The target is the DUF1364 domain-containing protein from Comamonas serinivorans.

Target sequence: MGVMFTQLLKEEAHRNRALLDMARERPCLMRVKGVCRNGMQTTVAAHSNQAKHGKGAMRKANDEWSVWACYPCHVWLDQGMASREAKRKAFDEAHARQVRAWEKVAADPSEKAQSREAARWALGQLARPH

Starting minibinder sequence: QNEEESYQELMDRLHQRLRKIYQQYIKQNPGGKSYEEAFERFVEIAEKFMPRVPARYDKRRRKKKRRKKKKQ

Predicted complex (target, then binder):
Amino acid sequence: MGVMFTQLLKEEAHRNRALLDMARERPCLMRVKGVCRNGMQTTVAAHSNQAKHGKGAMRKANDEWSVWACYPCHVWLDQGMASREAKRKAFDEAHARQVRAWEKVAADPSEKAQSREAARWALGQLARPH
Amino acid sequence: QNEEESYQELMDRLHQRLRKIYQQYIKQNPGGKSYEEAFERFVEIAEKFMPRVPARYDKRRRKKKRRKKKKQ
């Protein structure tokens, strides 16, 4: 088996378009104090900046390491002047909220099947040992 | 690259466009008050400039069509 083929399969295993798109019109879970406007029209999946979550110079963190963030919170995480440690702490706290939100989506029969499946995928990725 | 752009991809593309504006403003206004002013202006621009999602993902457009048909 070629190394290139194996790398493509591993990369796809950490990417889920439906998971990221689920953020559309969701509440902000990043909730940076003094920054957050909870503008649901701007919510996106904001990826972790932490290398242990798969972040590299030319690579976003794995999709299960993302949080629903309104645009002001997203910009704060990417471009804000806060220290690296402050951003890591805020992201980790927000990601705990995000995991609970995915659990609720996965368990909610009123959610679209695509969203429930994506939430289950994210929870499964996080349950795997490293 | 003939595939339709997803919601996340569209929002990422908008973010990259606005990022240059924000970076230039920060370079010109380093520090506390200037940083806060730059951030507030950037947020204001981003909220007003948020793109419409592609028609495939436009819930408000589909909702309006249903309401219009129902009222006819």

All structures and binding outcomes here are predictions from modeled target–binder complexes, not measurements.

The first variant swaps binder Tyr7 to Gln and Glu47 to Asp, and it ranks worse than the starting design, which remains the baseline. Neither sequence docks reliably, so contacts cannot explain the difference.

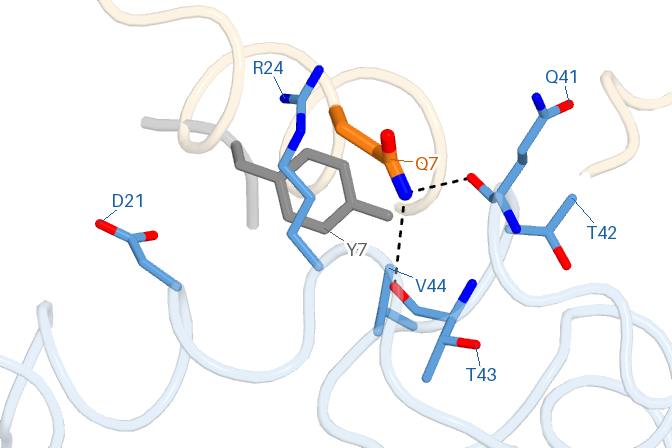
Tyr7 to Gln near target Asp21, Arg24 and Thr43, with the old side chain gray, the new one orange and target residues blue. Here and below, any dashes link polar atoms that lie close in one sampled model; the text counts only contacts that most of the models share.

Swapping Gln8 to Asn and Arg19 to Lys is predicted to stabilize the complex, and this variant becomes the baseline. A defined pose emerges, with the binder's first helix against the target. Asn8 rests on target Leu20 and Asp21 and forms a backbone hydrogen bond with Asp21, while Lys19 makes a salt bridge to target Asp78 and touches Gln79. With no earlier pose for comparison, neither swap can take the credit.

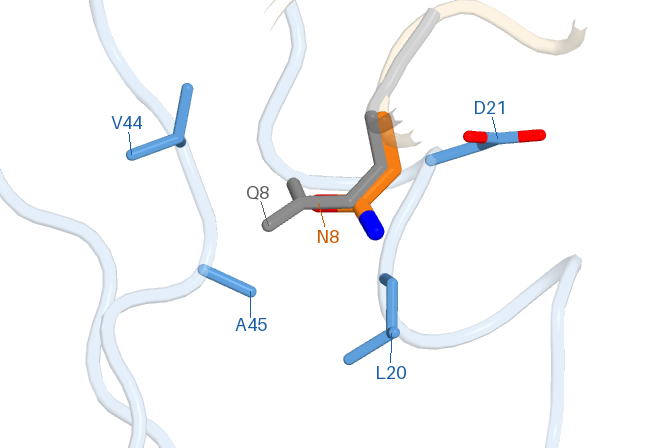
Gln8 to Asn beside target Leu20, Asp21, Val44 and Ala45.

With Ser6 to Val, Phe42 to Asp, Pro51 to Lys and Lys59 to Arg, computed binding drops sharply, and the baseline stands. The variant has no dependable pose. Valine cannot replace the hydrogen bond from Ser6 to target Asp21, and aspartate puts a charge where Phe42 lay against the hydrophobic target Val75. Both are likelier causes than positions 51 and 59, which lacked stable contacts.

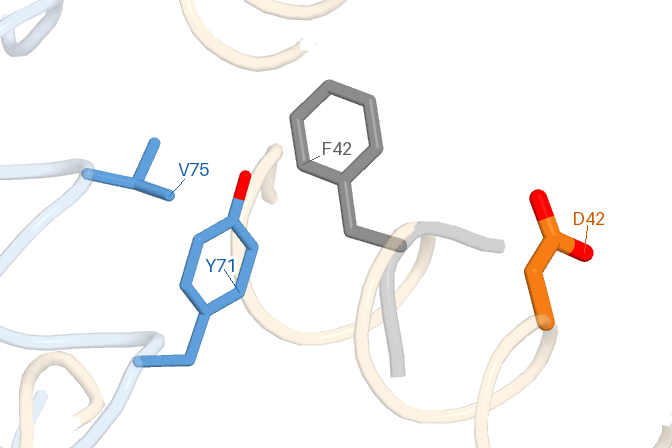
Phe42 to Asp, overlaid on the earlier pose, with target Tyr71 and Val75.

A variant carrying Glu9 to Phe, Tyr22 to Met, Tyr35 to Trp and Phe39 to Ala ranks far worse and is dropped. Its placement is uncertain, perhaps because phenylalanine removes the salt bridge from Glu9 to target Arg17. Tyr22 only grazed target Gln79, and residues 35 and 39 had no consistent partner, though losing aromatic bulk could disturb the binder's own packing.

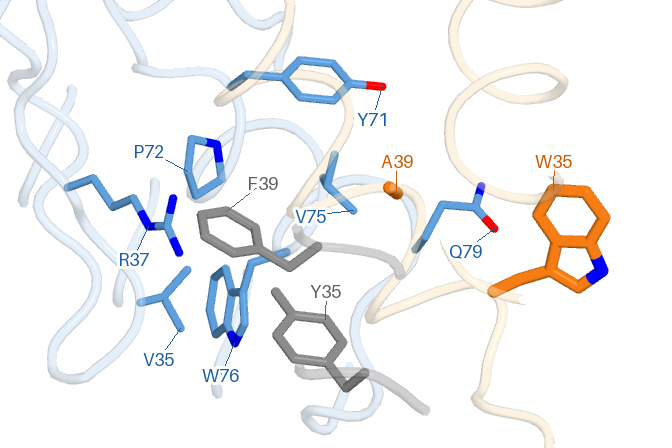
Phe39 to Ala and Tyr35 to Trp, overlaid on the earlier pose, near target Val35, Val75, Trp76 and Gln79.

Glu4 to Asp with Asn8 to Gln leaves computed binding about level, so the baseline is unchanged. Asp4 gains a backbone hydrogen bond with target Arg17. The longer Gln8 keeps the Leu20 contact and the Asp21 hydrogen bond, and reaches target Ala45, bonding to its backbone. These additions bring no clear predicted gain.

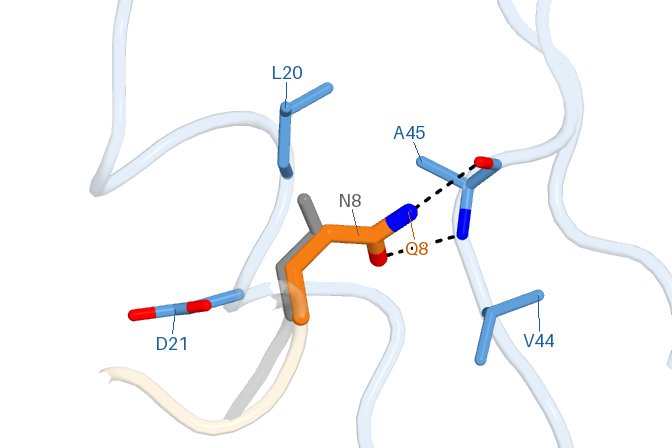
Asn8 to Gln beside target Leu20, Asp21, Val44 and Ala45.

The combination of Leu18 to Tyr, Glu40 to His, Val53 to Ala and Tyr57 to Trp ranks about the same and is not adopted. Tyr18 only brushes target Tyr71, which Leu18 packed against, while His40 picks up faint contact with target Gly34 and Arg37. Positions 53 and 57 have no lasting target contact before or after, which may explain their tolerance.

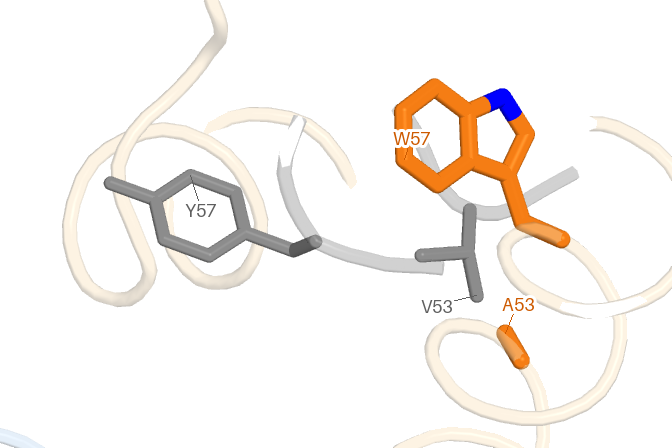
Tyr57 to Trp and Val53 to Ala, with the old binder overlaid on the new pose and no target residue near enough to draw.

Changing Ser6 to Glu, Leu18 to Tyr and Arg60 to Glu is predicted to weaken binding, and the baseline holds. No reliable pose forms. Ser6 hydrogen-bonded to target Asp21 and Arg60 paired with target Glu25, so each new glutamate would face a like charge. Repulsion is a plausible cause, since Tyr18 was tolerated in the preceding variant.

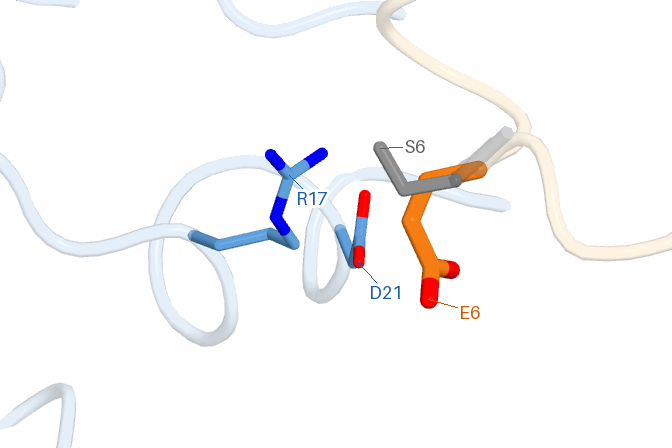
Ser6 to Glu with target Arg17 and Asp21.

Asp12 to Phe together with Met50 to Gln is predicted to destabilize the complex greatly, and both are discarded. Docking becomes uncertain. Phenylalanine cannot maintain the salt bridge from Asp12 to target Lys60, and the more polar glutamine may not reproduce the packing of Met50 on target Thr42.

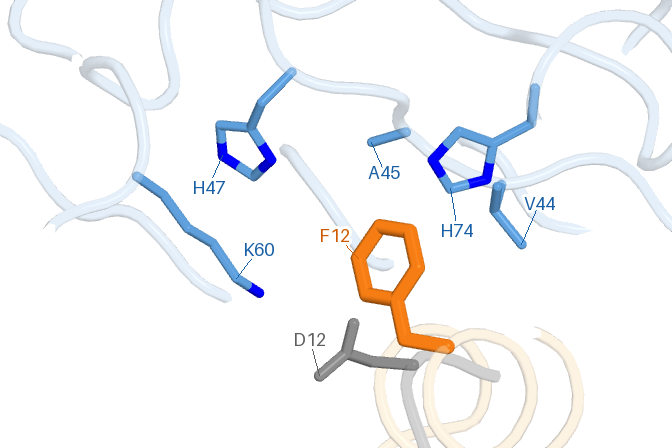
Asp12 to Phe near target His47, Lys60 and His74.

When Tyr7 goes to Glu and His15 to Val, the variant is predicted to bind far worse and is set aside. It lacks a settled pose. Tyr7 lay against target Arg24 and hydrogen-bonded to the Thr43 backbone. His15 packed on target Tyr71 and His74 and hydrogen-bonded to Tyr71 and Asp78. Both rings combine a flat surface with a polar group, which neither replacement offers.

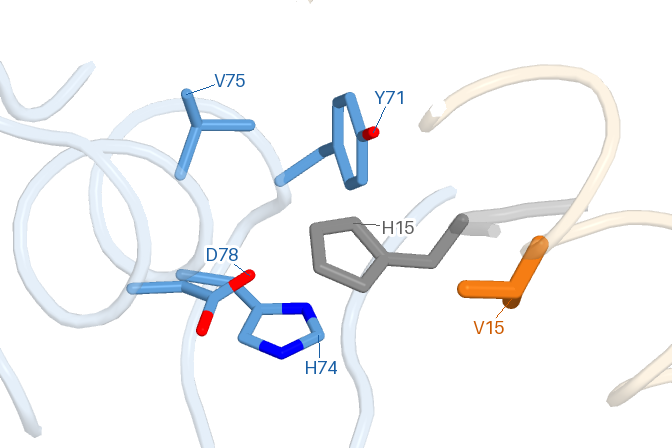
His15 to Val, overlaid on the earlier pose, with target Tyr71, His74, Val75 and Asp78.

Computed binding goes down with Asn8 to Gln, Tyr35 to Asp, Met50 to Ile and Val53 to Ala, leaving the baseline in place. The pose is unresolved, and the old contacts offer little explanation. Gln8 and Ala53 each appeared in neutral variants, which points tentatively to Asp35 or to a change in how residue 50 meets target Thr42.

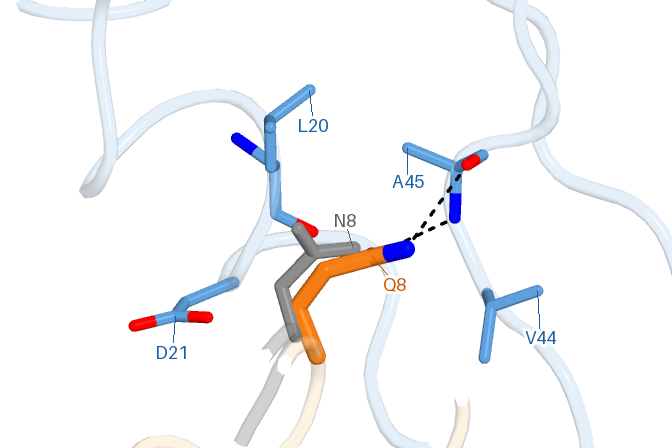
Asn8 to Gln with target Leu20, Asp21, Val44 and Ala45.

The variant with Glu4 to Trp, Ser6 to Glu, His15 to Arg and Phe42 to Leu ranks far below the baseline and is not kept. It does not dock convincingly. Glu6 again brings an acid toward target Asp21, and Leu42 offers less surface to target Val75. Arginine could in principle pair with target Asp78, but may fit poorly where the histidine ring met Tyr71 and His74.

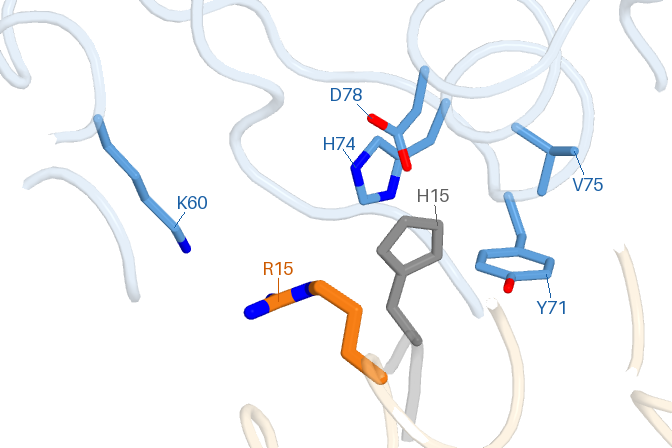
His15 to Arg, overlaid on the earlier pose, near target Tyr71, His74 and Asp78.

Swapping Tyr7 to Glu, Asp12 to Glu, Met50 to Ile and Lys59 to Tyr is predicted to weaken binding greatly, so the baseline persists. No trustworthy pose remains. The ring against target Arg24 is gone again, and Glu12, although still acidic, may be too long for the same pairing with target Lys60.

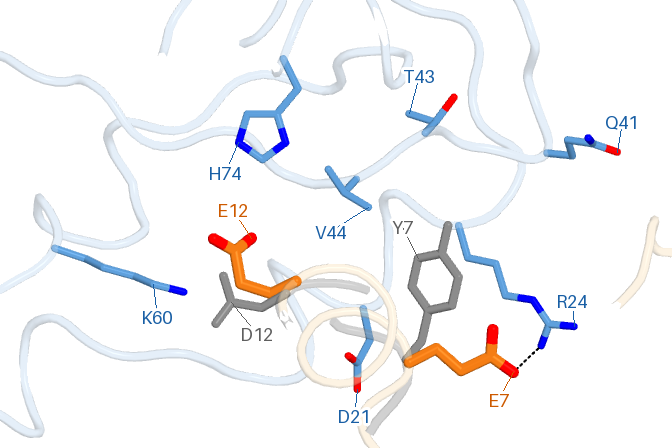
Tyr7 to Glu and Asp12 to Glu near target Arg24, Thr43 and Lys60.

With Asn8 to Gln, Leu10 to Phe and Val43 to Thr, computed binding goes up, giving a new baseline. Gln8 again reaches target Ala45. Residue 10 has no regular target contact in either form, and residue 43 trades a light touch on target Arg37 for light touches on Gln41 and Thr42.

The pose shifts, bringing binder Tyr22, Gln23 and Tyr35 onto target Tyr71, Gln79 and Val35, respectively. Binder Leu18 and Phe42 lose their packing, and Lys19 loses its salt bridge. Since Gln8 gave no clear gain earlier, the benefit may lie in this repositioning.

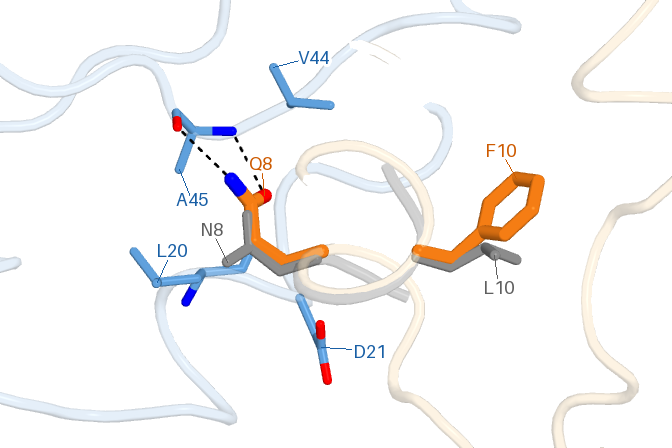
Asn8 to Gln and Leu10 to Phe, with target Leu20, Asp21, Val44 and Ala45.

His15 to Tyr, Glu40 to Leu, Met50 to Ile and Pro51 to Ile are together predicted to strengthen binding, and all four enter the baseline. Tyr15 keeps the hydrogen bond to target Asp78, gives up the one to Tyr71, and packs against Tyr71, His74 and Asp78. Ile50 settles on target Thr42 and Tyr71, whereas Met50 only skimmed Arg24. Previously unengaged positions 51 and 40 now meet target Gln41 and, faintly, Gly34.

The pose moves again, restoring the contacts of binder Leu18 and Lys19 but costing Ser6 and Tyr7 their hydrogen bonds. Broader nonpolar packing probably outweighs those losses. Ile50 also appeared in two poorer variants, so its value may depend on its companions.

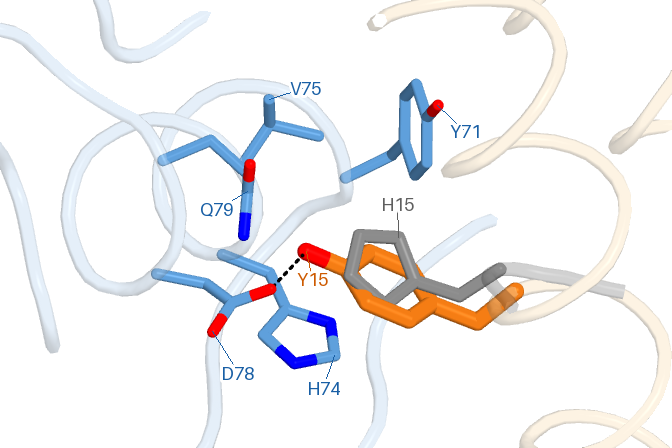
His15 to Tyr among target Tyr71, His74, Val75, Asp78 and Gln79.

A variant with Gln8 to Asn, Tyr35 to Trp, Thr43 to Ser and Asp58 to Glu is predicted to bind far worse and goes no further. Asn8 no longer reaches target Ala45. Thr43 had come to rest on target Tyr71, Pro72 and Val75, but serine retains only Pro72. Trp35 makes fuller contact with target Met81, and Glu58 preserves the salt bridge to target Arg24. Because either amide served at position 8 earlier, losing the threonine methyl group is a reasonable suspect.

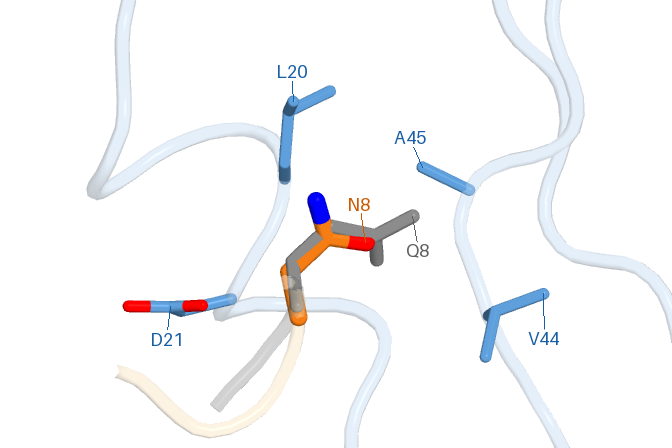
Gln8 to Asn beside target Leu20, Asp21, Val44 and Ala45.

Computed binding falls steeply with Tyr15 to His, Tyr35 to Asn, Arg41 to Lys and Glu44 to Lys, and the baseline is retained. His15 still hydrogen-bonds to target Asp78 but packs only on His74. Binder Tyr22 and Glu47 also lose their packing on target Val75 and Tyr71, respectively. The other swapped positions had marginal contact at most, which suggests, without isolating it, that the larger ring at 15 supports this patch.

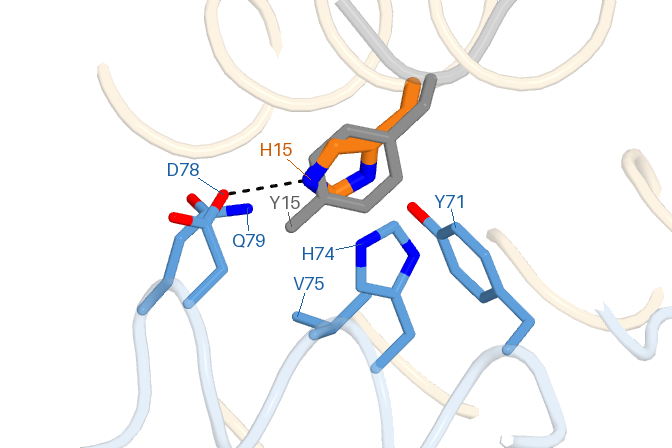
Tyr15 to His among target Tyr71, His74, Val75, Asp78 and Gln79.

The variant combining Glu4 to Asp, Tyr25 to Leu, Ile26 to Lys and Val53 to Glu ranks better and becomes the baseline. Lys26 packs against and hydrogen-bonds to target Gln79, where isoleucine had no stable contact. Residue 4 keeps its backbone hydrogen bond with target Arg17, and positions 25 and 53 remain unengaged. Binder Tyr22 gains packing and a hydrogen bond with target Tyr71, and Phe39 reaches Gln79. Meanwhile, binder Tyr15 leaves Tyr71, and Lys19 releases Asp78 and Gln79. The new contacts around target Tyr71 and Gln79 may account for the gain.

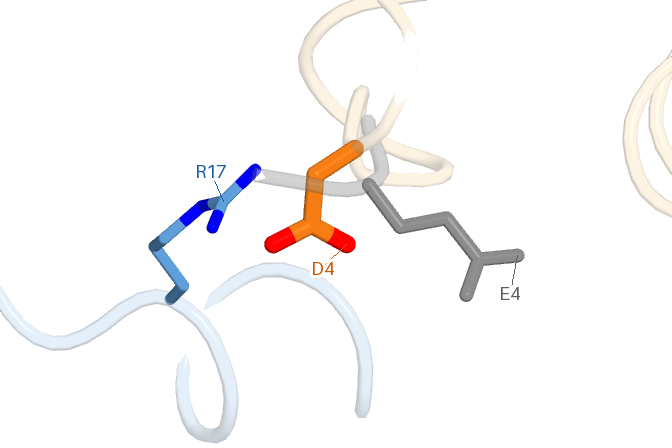
Glu4 to Asp with target Arg17.

This baseline is the best design overall, ranking far better than the start, with a confidently modeled interface.

Final sequence: QNEDESYQEFMDRLYQRLKKIYQQLKKQNPGGKSYEEAFLRFTEIAEKFIIREPARYDKRRRKKKRRKKKKQ

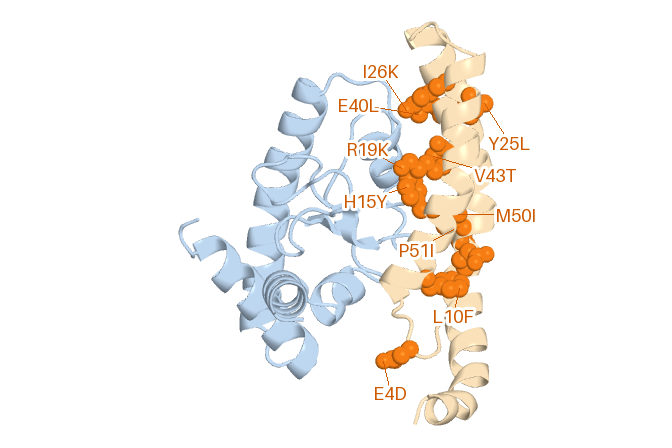
The whole final complex, with the target pale blue, the binder pale orange and side chains that differ from the start as orange spheres.

The predictions favor a binder that covers the target helix spanning Tyr71 to Gln79 with aromatic and nonpolar side chains. Binder Tyr15 and Tyr22 supply both rings and hydrogen bonds, to target Asp78 and Tyr71, while Leu18, Phe39, Thr43 and Ala46 fill in around them. Binder Lys26 and Tyr35 add hydrogen bonds to target Gln79, and Ile50 and Ile51 extend the packing to target Thr42 and Gln41. Further along the interface, the models favor an aromatic ring at binder position 7 against target Arg24 and an amide at 8 near target Asp21 and Ala45. Binder acids Glu9, Asp12, Glu47 and Asp58 pair with target Arg17, Lys60, Arg37 and Arg24, respectively.

The predictions disfavor acids facing target Asp21 or Glu25, charge against target Val75, hydrophobic replacements for the paired acids at 9 and 12, and loss of the ring at 7 or 15 or the methyl group at 43. Every variant combines several swaps, so these single-position preferences remain inferences.